The target is 2-amino-4-hydroxy-6-hydroxymethyldihydropteridine diphosphokinase from an unclassified Lysobacter.

Target sequence: MTPATSGAEDTGAAEHALVIGSNRRRAANMRHARRRLQEHFEVMDCAPARRTRDGDGARYLNAAVRVRSALPPTALRTILHAIEDETGRARGDAAVTLDIDLVASRDAQGRVQAHKPDDLQRDYVRELLAQIGFDPM

Starting binder sequence: SEAVEAVYELMRELYAHAAKHGKGEQVLKVIEEIKAKMKKSDGKNARRLMLLLIRLFSRVMRSP

Co-folded model of the target and the binder:
């Protein structure tokens, strides 16, 4: 073990911007998502949910959450998918019980990784991230 | 087969991440334990083992 590398002691923790969406049993599934995220991660900020509509007019609730975790993105997404599955999410169904996207991360040095760069260009995503104090730069 | 491939891909990413933070050797031990369990079950419990892998990885990364 090399003793001199201070970055090795930082655990690799980063902050992650998550965007939650639901168009079926929206309030209950939003509460479920927030509870499960608190159980898996350190929640740094969580904004109130907003009503939105998709291109087909379906009514959604969306919210952003900022969490801290040392998990790399693939492992983090594995947990998010497990939480989605707990709501009975059905592939190909117009009903979206729960969708939790990892859109961006910021490491301990302030460097940003955009996981969903197209999503980060959408106005409603930018507004949600602003509510949780996450500047994707 | 896709589930098994996903576990191996995750293992490579977790090892690379841990090695970058000075914890490659500890995470490799976790990875080898999960590989053994996956061989014993012929990959049938890949989803459960993936979640266990992540939990054990998190414990390693939080340790001093």

All structures and outcomes here are computed, with each effect judged from a predicted score for the interface and nothing measured in a lab.

## Mutant 1

What happens when the starting binder receives E to Q at position 13, H to L at position 17 and S to F at position 58?

Result: The mutant is inferior by the score and has no reliable predicted pose. In the parent sequence, binder E13 hydrogen-bonds to target T74, H17 bonds to the backbone of target A70, and S58 grazes target L71. Leucine's side chain cannot hydrogen-bond and phenylalanine may crowd L71, but no single change can be blamed.

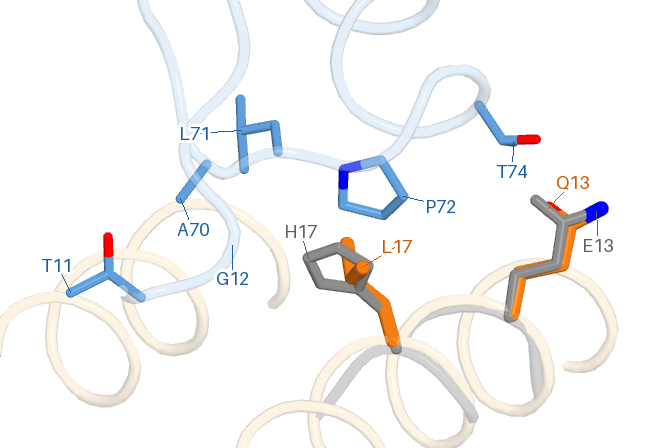
H to L at position 17 and E to Q at position 13 are overlaid on the parent pose near target A70, P72 and T74, with old side chains gray, new ones orange and target residues blue. Here and below, any dashes link polar atoms that lie close in one sampled model; the discussion ignores those that don't recur across predictions.

## Mutant 2

How does H to Y at position 21, in the binder's first helix, affect the design?

Result: By the score this mutant is superior, and it becomes the parent sequence. Both rings rest against G12 in a target loop. Glycine leaves its backbone exposed and the larger tyrosine may cover it better, though the contacts themselves show no difference.

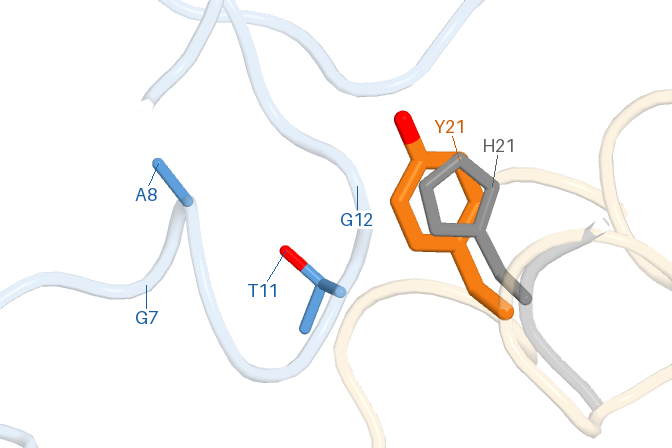
H to Y at position 21 is shown with target T11 and G12.

## Mutant 3

What is the effect of E to I at position 13, also in the first helix?

Result: It is inferior by the score, so the parent sequence stays. The glutamate lies against target T74 and hydrogen-bonds to it. Isoleucine has no polar side-chain atoms to keep that bond, which may be why no dependable pose emerges.

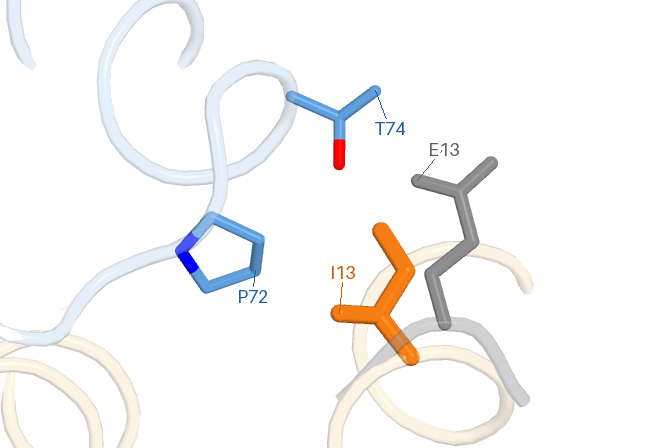
E to I at position 13 is overlaid on the parent pose beside target P72 and T74.

## Mutant 4

How does the binder fare with L to M at position 14, F to L at position 57 and M to V at position 61?

Result: The mutant is far inferior by the score and cannot be placed with confidence. Binder L14 normally meets target P72, F57 meets L71, and M61 brushes T11. All three replacements are nonpolar, which suggests that shape matters here as well as hydrophobicity.

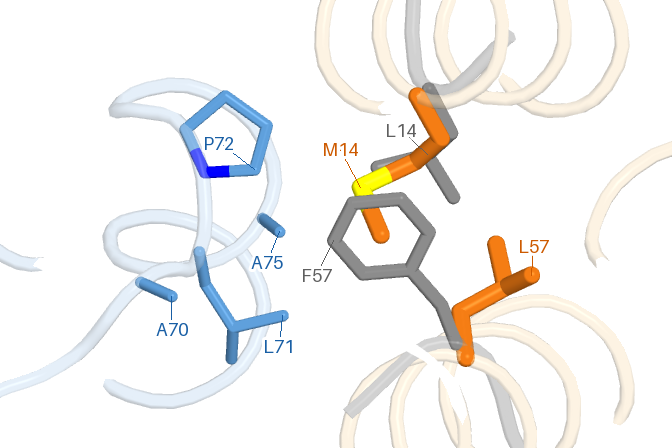
L to M at position 14 and F to L at position 57 are shown with target L71 and P72.

## Mutant 5

What follows from E to D at position 13?

Result: This mutant is far superior by the score and takes over as the parent sequence. D13 keeps both the hydrogen bond and the close contact with target T74, while binder R47 gains a contact with target A82. Aspartate offers the same carboxylate on a shorter, less flexible side chain, which may let the binder sit more snugly.

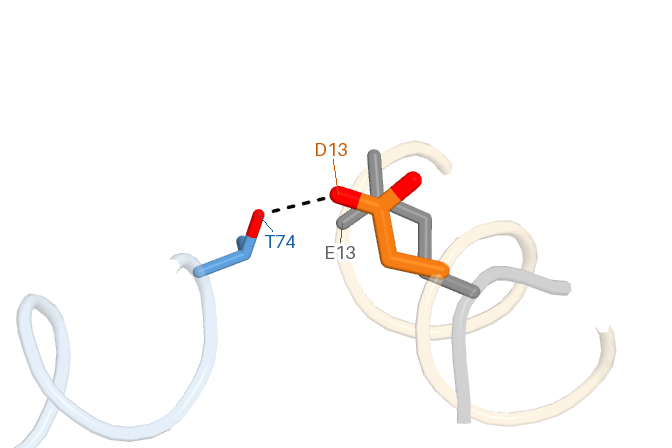
E to D at position 13 is shown with target T74.

## Mutant 6

How does D to L at position 13 compare?

Result: The score rates it far inferior, and no reliable pose is found. Leucine resembles aspartate in outline but cannot hydrogen-bond to target T74. Together with the isoleucine mutant, this suggests that the position needs a polar partner for the threonine.

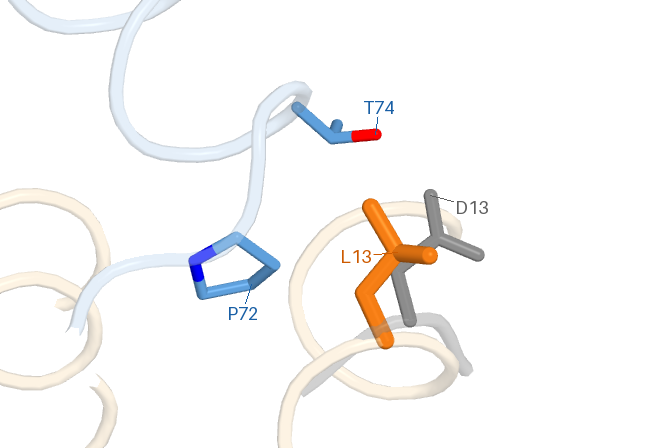
D to L at position 13 is overlaid on the parent pose beside target P72 and T74.

## Mutant 7

What do K to E at position 23, R to E at position 47 and S to G at position 58 do together?

Result: They give a mutant that is far inferior by the score, with an uncertain pose. Binder R47 forms a salt bridge with target D85, which a glutamate would be expected to repel. K23 and S58 only skim target T11 and L71, so the reversal at 47 is the likeliest cause, although glycine could also weaken the third helix.

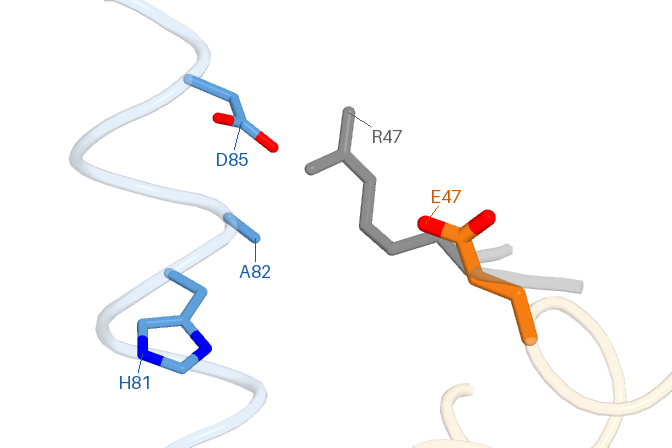
R to E at position 47 is shown with target H81, A82 and D85.

## Mutant 8

What comes of M to E at position 50, in the binder's third helix?

Result: By the score the mutant is far inferior. E50 still touches target T78 as the methionine does, but binder R47 loses its contact with target A82, and L51 loses I79. A charge at the edge of this largely nonpolar patch is probably costly to bury and may disturb its neighbors.

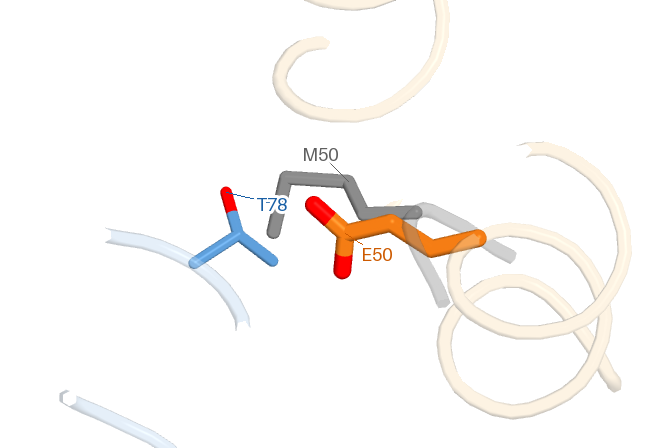
M to E at position 50 is shown with target T78.

## Mutant 9

How does the design respond to I to Y at position 54, one turn along the same helix?

Result: It comes out far inferior by the score. Binder I54 nestles among target L71, A75, T78 and I79, whereas the tyrosine mutant has no trustworthy pose. A long, rigid ring with a polar tip is probably too much for this hydrophobic hollow.

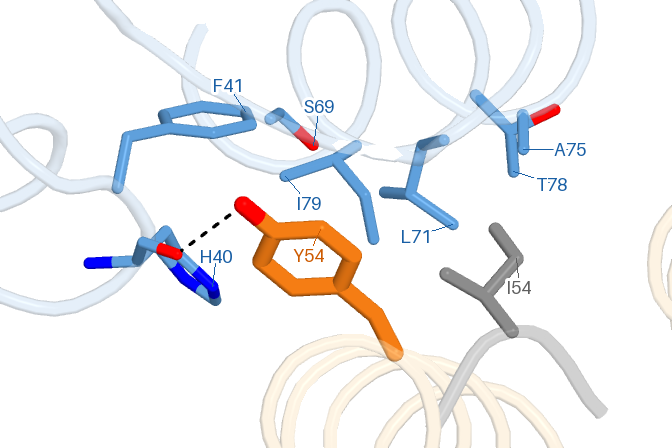
I to Y at position 54 is shown with target L71, A75, T78 and I79.

## Mutant 10

What is the outcome of E to K at position 25, M to L at position 50 and L to V at position 51?

Result: The combination is far inferior by the score and leaves the pose unresolved. Binder E25 has no lasting target contact, but M50 covers target T78, and L51 reaches I79 and A82. The shorter replacements may fall short of that target helix, though the effects of the three changes cannot be separated.

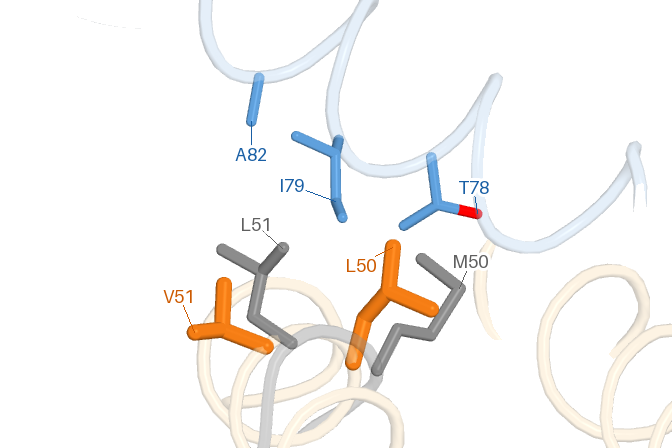
L to V at position 51 and M to L at position 50 are overlaid on the parent pose near target T78, I79 and A82.

## Mutant 11

Where do F to M at position 57, S to A at position 58 and R to M at position 62 leave the design?

Result: The mutant is about level by the score, and the parent sequence is kept. Binder M57 holds target L71 but gives up P72, while A58 meets L71 more fully than serine does. M62 loses the arginine's contact with target D10 and only grazes T11 and A70. Elsewhere, binder Y21 picks up D10, R47 loses A82 and M61 loses T11, so gains and losses may cancel.

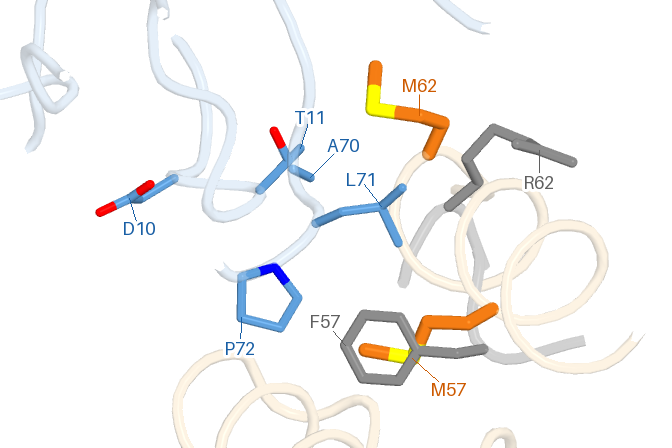
F to M at position 57 and R to M at position 62 are shown with target D10, T11, A70, L71 and P72.

## Mutant 12

What happens with A to K at position 6, H to Q at position 17 and F to Y at position 57?

Result: Superior by the score, this mutant is the new parent sequence, with all three changes carried forward. Binder position 6 makes no consistent target contact before or after. Q17 keeps the hydrogen bond to the backbone of target A70, and Y57 stays on L71, but both leave P72.

Binder D13 now touches P72, Y21 gains a hydrogen bond to the backbone of target G12, and M61 loses T11. The first helix may be better seated, but the credit cannot go to any one change.

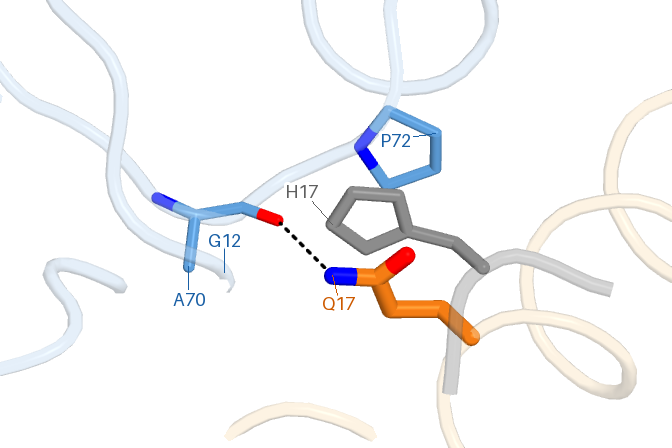
H to Q at position 17 is shown with target G12, A70 and P72.

## Mutant 13

How do D to N at position 13, L to K at position 14 and Y to Q at position 21 affect the binder?

Result: The score finds the mutant far inferior, and its placement is unreliable. Asparagine removes the charge from the binder's partner for target T74, lysine brings a charge to nonpolar P72, and glutamine removes the ring covering G12. Any of these could contribute.

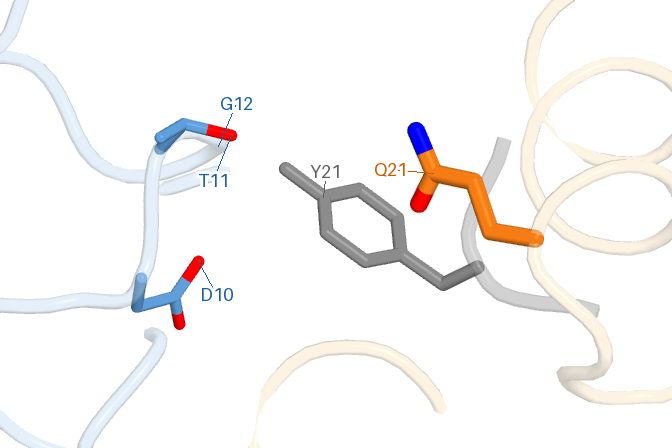
Y to Q at position 21 is overlaid on the parent pose near target D10, T11 and G12.

## Mutant 14

What results from L to F at position 14, Q to H at position 17 and R to D at position 47?

Result: This mutant is far inferior by the score and lacks a convincing pose. In the parent sequence, R47 pairs with target D85, bonds to the backbone of H81 and lies against H81 and A82. Aspartate is too short and wrongly charged for that role, and F14 may crowd target P72. Histidine at 17 bonds to target A70 in the starting design, making it a less likely cause.

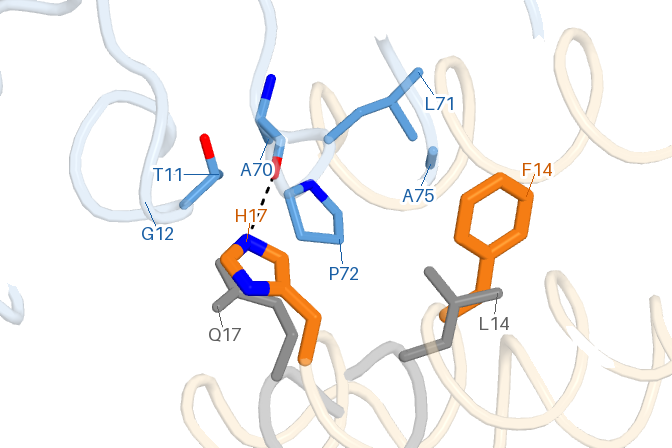
Q to H at position 17 and L to F at position 14 are shown with target A70, L71 and P72.

## Mutant 15

What does I to V at position 54 do?

Result: By the score it is inferior. Valine still touches target L71, A75, T78 and I79, but binder R47 loses A82 and L51 loses I79. With one carbon fewer, valine probably underfills the hollow that tyrosine appears to overfill.

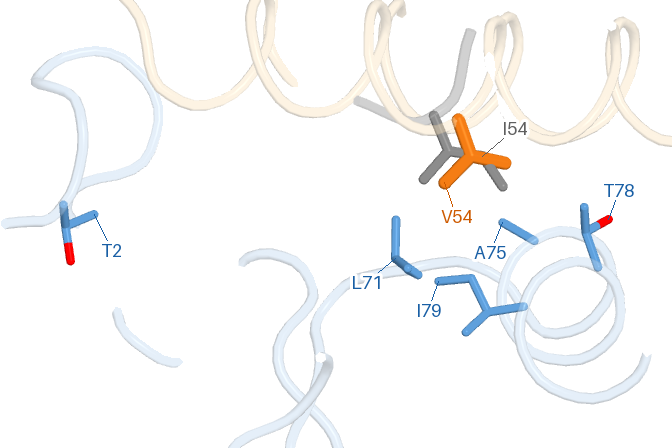
I to V at position 54 is shown with target L71, A75, T78 and I79.

## Mutant 16

How does S to V at position 58, in the third helix, turn out?

Result: The score is essentially unchanged, so the parent sequence stands. Valine, like serine, only brushes target L71, and binder R47 loses its contact with A82. This position seems too peripheral for a small nonpolar side chain to add much.

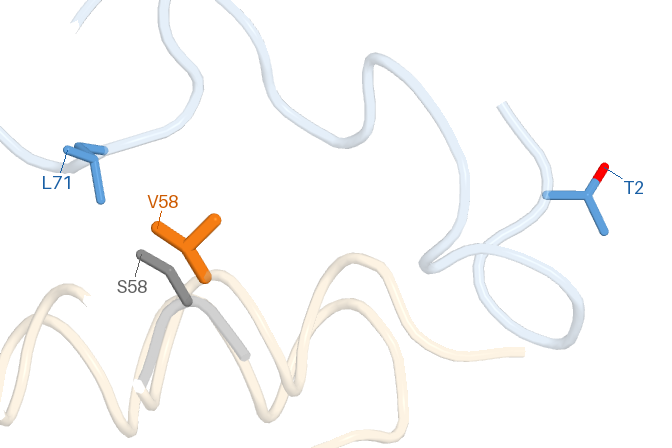
S to V at position 58 is shown with target T2 and L71.

## The final design

The best design is mutant 12, which is far superior to the start by the score and has a confidently predicted interface. It carries A to K at position 6, E to D at position 13, H to Q at position 17, H to Y at position 21 and F to Y at position 57.

Final binder sequence: SEAVEKVYELMRDLYAQAAKYGKGEQVLKVIEEIKAKMKKSDGKNARRLMLLLIRLYSRVMRSP

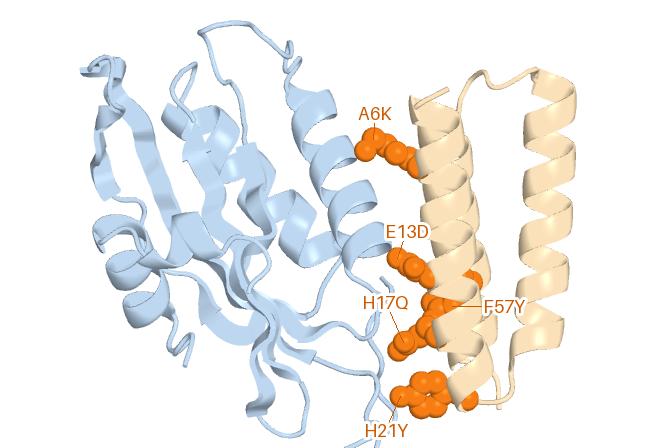
The final complex shows the target in pale blue and the binder in pale orange, with side chains that differ from the start as orange spheres.

## What this target wants

The predictions favor a nonpolar center with polar contacts around it. On the binder's third helix, isoleucine at 54 fits among target L71, A75, T78 and I79, flanked by M50 on T78, L51 on I79 and A82, and Y57 on L71. Arginine at 47 supplies the reach and positive charge to pair with target D85. Position 58 appears to tolerate small side chains.

On the first helix, L10 covers target T74 and A75, and L14 covers P72. The favored polar partners are aspartate at 13 for T74, a hydrogen-bonding residue such as glutamine at 17 for the A70 backbone, and tyrosine at 21 for G12.

Single changes argue against nonpolar residues at 13, glutamate at 50, and either tyrosine or valine at 54. Acidic residues at 47 and replacements for L14 also look unfavorable in the predictions, though that evidence comes only from mutants with several changes.